The target is a DUF4232 domain-containing protein from Streptomycetaceae.

Target sequence: MIPRTRTAALTAAALLAAATAVGATHSPQAAPLTPPCTAADLRLSLGQEEYAAGSIFIPVNFTNTSTRVCSLRGYPGVSVLDAGHQQIGSPATHSSSPTTTVTVDPGQTVSATIRTNNAAVAPDCRPLPDYIGIYPPASFQQVLLPYQLLICGAFETSPVQVAG

Starting minibinder: DEEELTIRISIDGDTLSVSVNGGDPEVVDLSEDRDSVRIDDDPYRVTVLVDGGRLAMQVTRDKDIVEMVKIDLADLRASGSELSITFRYKR

Every structure and effect described here comes from computer prediction, not measurement.

## Step 1: Position 58

Where does the binder's Q58->F variant land relative to the starting design? Far below it, in the prediction. Q58, on strand 6, rests against target N118 and hydrogen bonds to the backbone of target A119. Phenylalanine is bulkier and cannot make that bond, which may be why no reliable complex emerges.

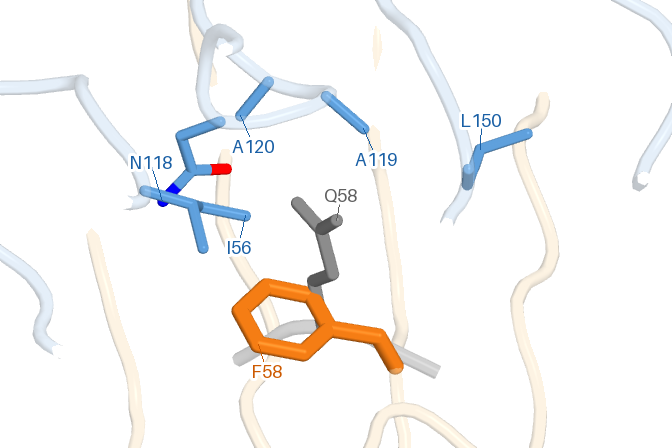
Q58->F near target N118 and A119, with the old side chain in gray, the new one in orange and target residues in blue. Each close-up shows one of several predicted models, with close polar atoms joined by dashes; the text follows the consensus of the predictions, so the two can differ.

## Step 2: Strands 4 and 7

What is the expected affinity change for R34->K/M68->S/K70->M? A large decrease, with no convincing docked arrangement. Originally, R34 hydrogen bonds to the target backbone at C125 and R126, M68 touches target Y51, and K70 forms a salt bridge with target E49 and bonds to the target's Q148 backbone. This step cannot separate the three substitutions.

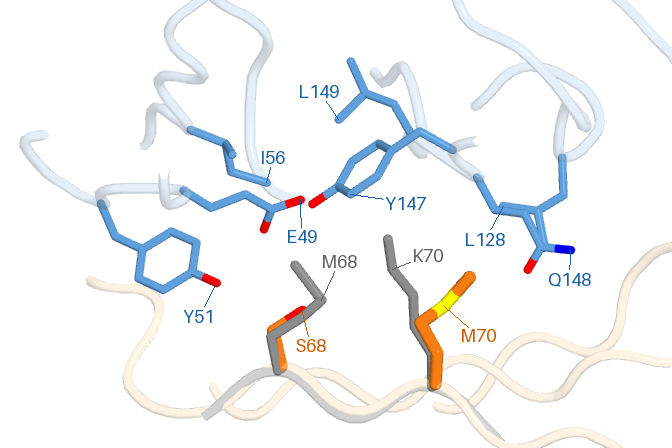
K70->M and M68->S, laid onto the earlier pose, near target E49, Y51 and Q148.

## Step 3: A loop and strand 8

Is predicted binding better after K63->L/L83->R, or not? Much better, and this becomes the current lead. Loop residue 63 keeps its backbone hydrogen bond to target N118, while position 83 makes no lasting contact either way. Elsewhere, binder R45 gains packing and a hydrogen bond with target A120, and K70 loses its salt bridge. The benefit may be indirect, and neither substitution can claim it alone.

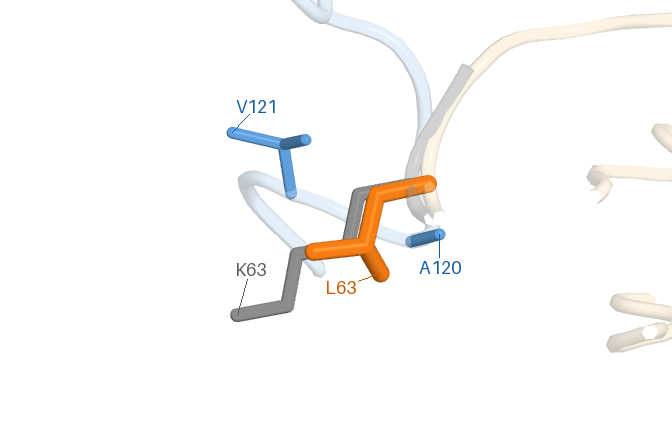
K63->L beside target A120 and V121.

## Step 4: Strands 5 and 6

Would the binder bind better or worse after L49->H/D51->N/R54->E? Much worse, the prediction says. H49 still touches target L150, and N51 keeps its bond to the target's L128 backbone. But E54 loses arginine's packing on target L128 and its salt bridge to target D130. Placing a negative charge near that aspartate is a plausible culprit.

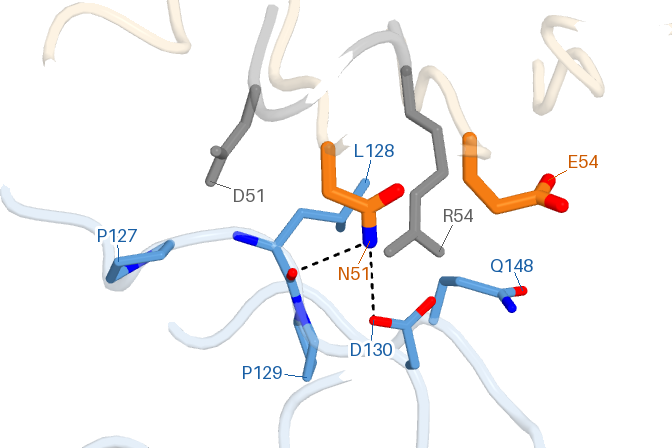
R54->E and D51->N near target L128, D130 and Q148.

## Step 5: Position 56

Would A56->K be a gain or a loss for binding? A large predicted loss. The alanine on strand 6 only grazes target L128. Lysine reaches target L150 and bonds to the target's Q148 backbone, while binder K70 loses its own bond there. A long, charged side chain may be a poor fit between these leucines.

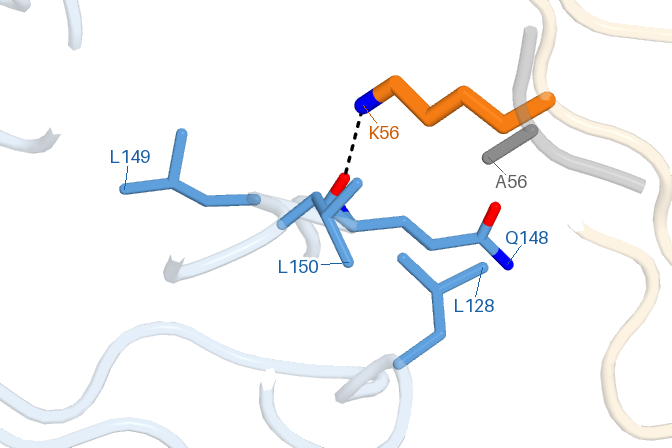
A56->K among target L128, Q148 and L150.

## Step 6: Strands 7 and 8

Can I order I65->A/F87->Y without worrying about losing binding? No, binding is expected to drop sharply. I65 nestles against target Y51, I56 and N118, and alanine no longer reaches I56. Position 87 stays off the interface, so lost hydrophobic packing at 65 is the likelier cause.

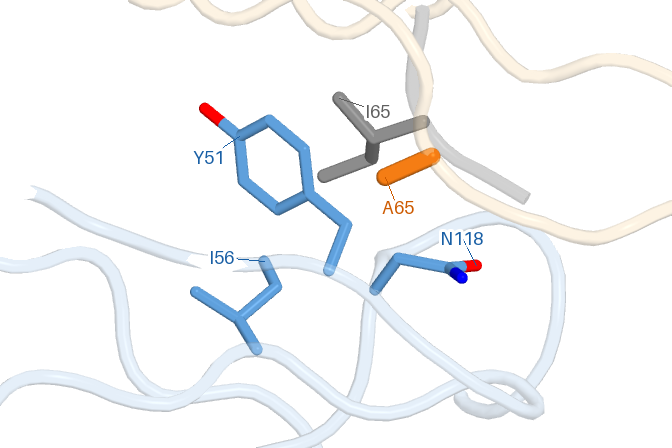
I65->A facing target Y51, I56 and N118.

## Step 7: Position 60

Where does T60->V land relative to the current lead? Above it in the prediction, so it takes over. Threonine on strand 6 touches target A120, while the similarly shaped valine touches both that residue and target N118. Binder D64 also gains contacts with target Y51 and A52, though R45 loses a hydrogen bond. Replacing a hydroxyl with a methyl probably suits this alanine-rich loop.

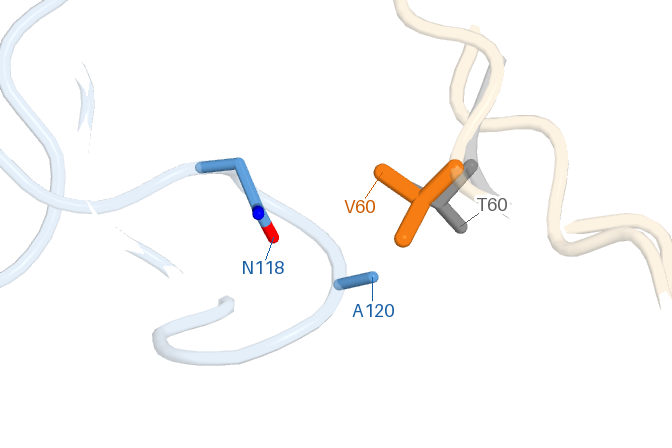
T60->V beside target N118 and A120.

## Step 8: Positions 54 and 70

What is the expected affinity change for R54->A/K70->M? A steep decrease, and the complex can no longer be modelled with confidence. R54 had paired with target D130 and bonded to the target backbone at L128 and P129, while K70 had bonded to it at Q148. Neither replacement side chain can make such bonds.

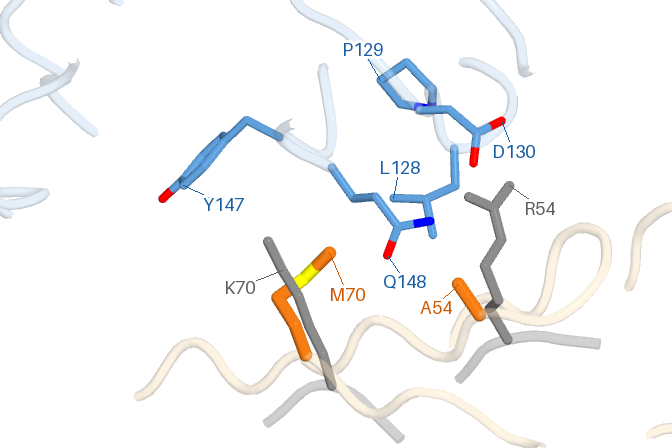
K70->M and R54->A near target L128, D130 and Q148.

## Step 9: Three neighboring strands

Is predicted binding better after T47->V/A56->V/M68->S, or not? Better, yes, and all three carry forward. V47 extends threonine's contact with target A119 to A120, and V56 packs against target L128, which alanine only brushed. S68 gives up most of methionine's contact with target E49 and Y51. The valines plausibly supply the gain by filling nonpolar space, though neither is tested alone.

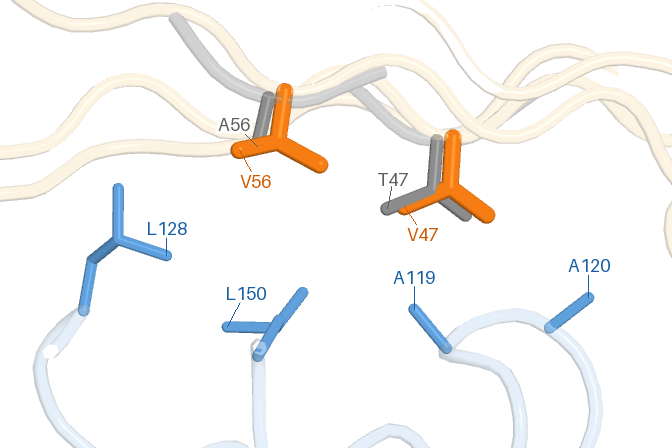
T47->V and A56->V near target A119, A120 and L128.

## Step 10: Strands 4 and 5

Would the binder bind better or worse after R38->N/V47->I/D51->T? Far worse, by the prediction. R38 hydrogen bonds to the target backbone at A119 and P123, whereas the shorter asparagine makes no stable contact. T51 loses aspartate's bond to the target's L128 backbone. I47 keeps valine's contacts, so suspicion falls on the missing hydrogen bonds.

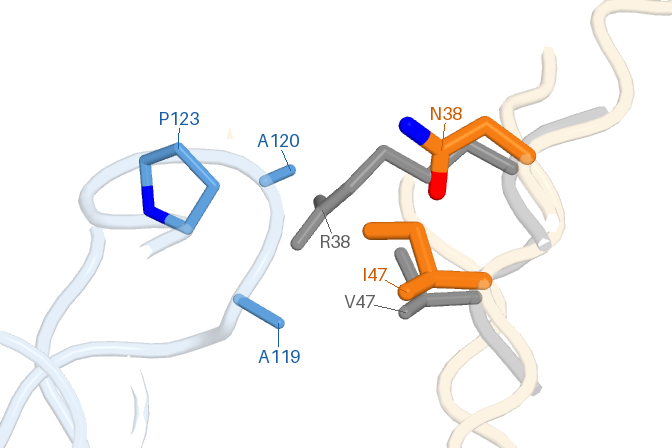
V47->I and R38->N near target A119, A120 and P123.

## Step 11: Position 71

Would I71->E be a gain or a loss for binding? Neither, as modelled, and the current lead stays. This strand 7 position makes no consistent contact with the target as either residue, which probably explains the indifference.

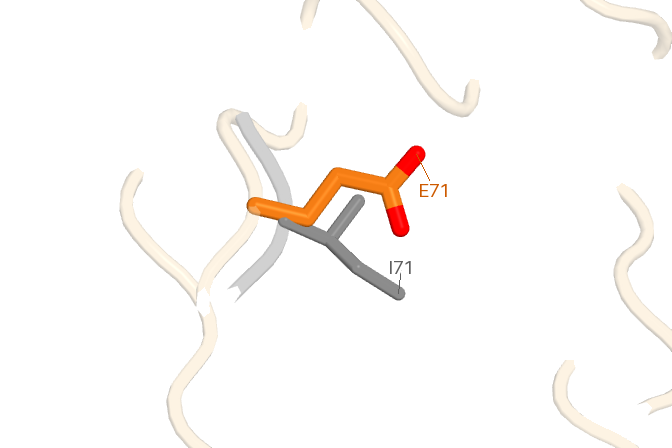
I71->E, with no target residue close enough to draw.

## Step 12: Positions 54, 63 and 70

Can I order R54->Q/L63->R/K70->V without worrying about losing binding? No, predicted binding falls a long way, and the binder docks differently. Q54 leaves target L128 and D130 for N118 and A120, R63 pairs with target D82, and V70 loses target Q148. The new contacts apparently cannot replace the old anchors.

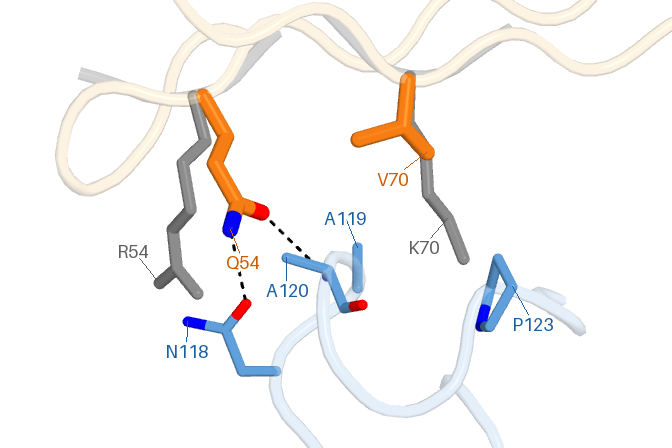
R54->Q and K70->V near target N118, A119, A120 and P123, with the old binder laid onto the new pose.

## Step 13: A loop and the helix

Where does G52->R/L76->I land relative to the current lead? About on par in the prediction, so it is not kept. The new loop arginine merely skims target P127 and L128, which glycine did not engage, and helix position 76 stays clear of the target. A few contacts elsewhere slip, at no evident cost.

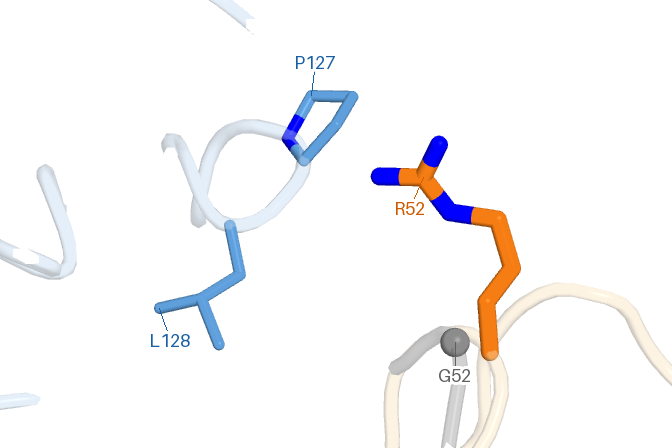
G52->R beside target P127 and L128.

## Step 14: Strand 6

What is the expected affinity change for R54->N/V56->Y? A large decrease. N54 retains none of arginine's contacts, including the salt bridge to target D130. Y56 lies against target L150, where valine lay against L128. Asparagine's short, uncharged side chain may be the problem, though the bulky ring could contribute.

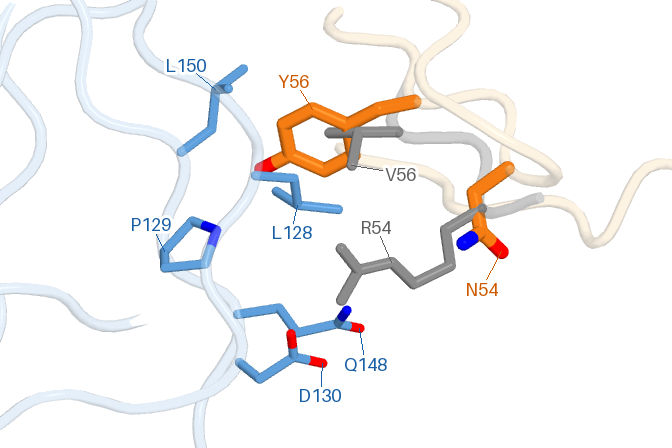
R54->N and V56->Y near target L128, D130 and L150.

## Step 15: Positions 52 and 67

Is predicted binding better after G52->R/E67->K, or not? Not better, just about unchanged, so the current lead stands. R52 again only brushes target P127 and L128. The charge reversal on strand 7 has no regular partner on the target, before or after.

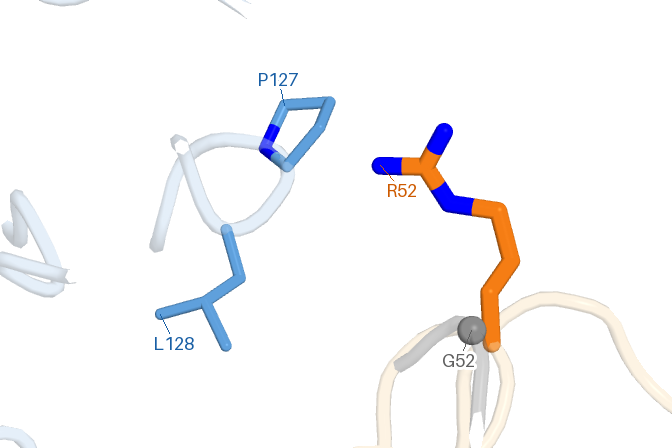
G52->R next to target P127 and L128.

## Step 16: Strands 4 and 6

Would the binder bind better or worse after R34->V/R54->G/V56->Y? Much worse, as computed. V34 lets go of target C125 and P127, and G54 lets go of target L128, D130 and Q148. Y56 preserves valine's contact with target L128, which points toward the missing arginines.

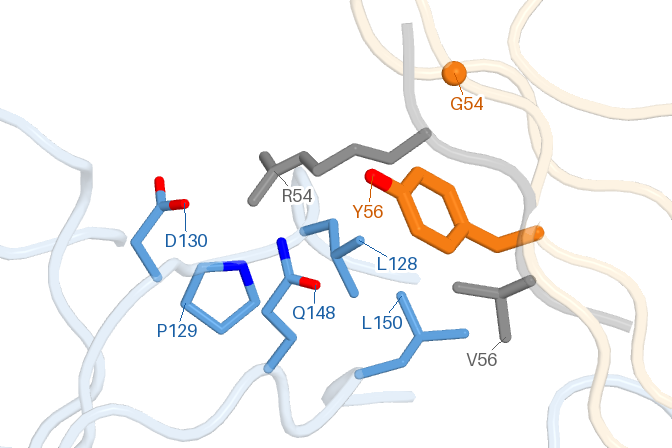
R54->G and V56->Y near target L128, D130 and Q148.

## Step 17: Position 47

Would V47->M be a gain or a loss for binding? Neither one in the prediction, so valine stays. Methionine covers the same target residues, A119 and A120. Binder R38 loses its bonds to the target backbone, suggesting that those bonds alone do not explain step 10.

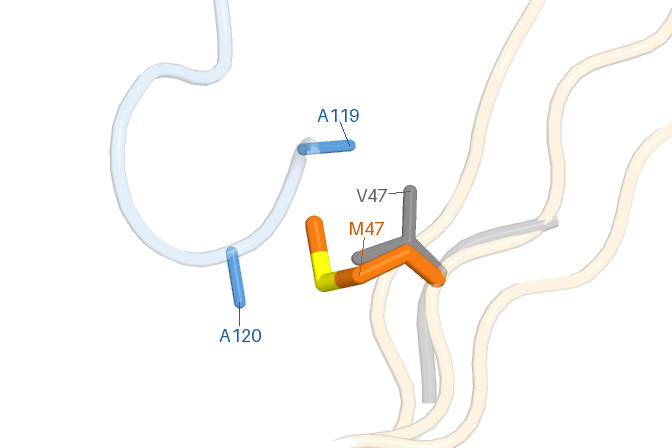
V47->M against target A119 and A120.

## What this target wants

The best design comes from step 9. It carries T47->V/A56->V/T60->V/K63->L/M68->S/L83->R and is predicted to bind far better than the start.

Final sequence: DEEELTIRISIDGDTLSVSVNGGDPEVVDLSEDRDSVRIDDDPYRVVVLVDGGRLVMQVVRDLDIVESVKIDLADLRASGSERSITFRYKR

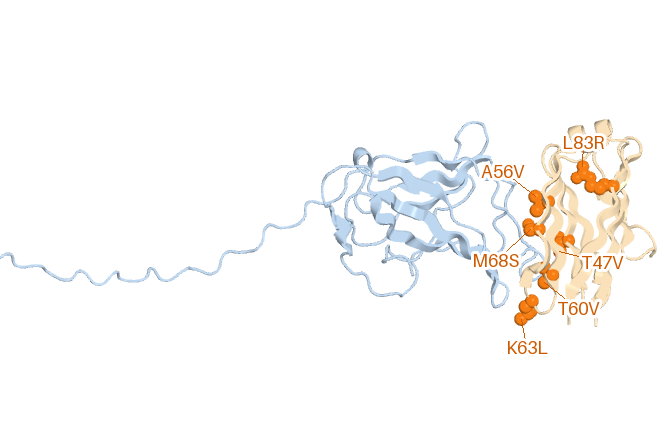
The final complex, with the target in pale blue, the binder in pale orange and side chains that differ from the start as orange spheres.

The predictions favor compact nonpolar side chains on the binder's sheet: V60 and V47 against the target's N118 to A120 loop, and V56 against target L128. Methionine also serves at 47. L49 covers target L150, and I65 covers target Y51 and I56. L63 and R83 are favored as a pair, for unclear reasons.

They also favor polar side chains that grip the target's backbone: R34, R38, R45, D51, Q58, D64 and K70. R54 does this too, and adds a salt bridge to target D130. Every variant that replaces it fares far worse, although each carries other substitutions.

The clearest things to avoid are phenylalanine at 58 and lysine at 56, and shrinking I65 or removing R54 looks risky. The substitutions tried at 52, 67, 71 and 76 make little predicted difference.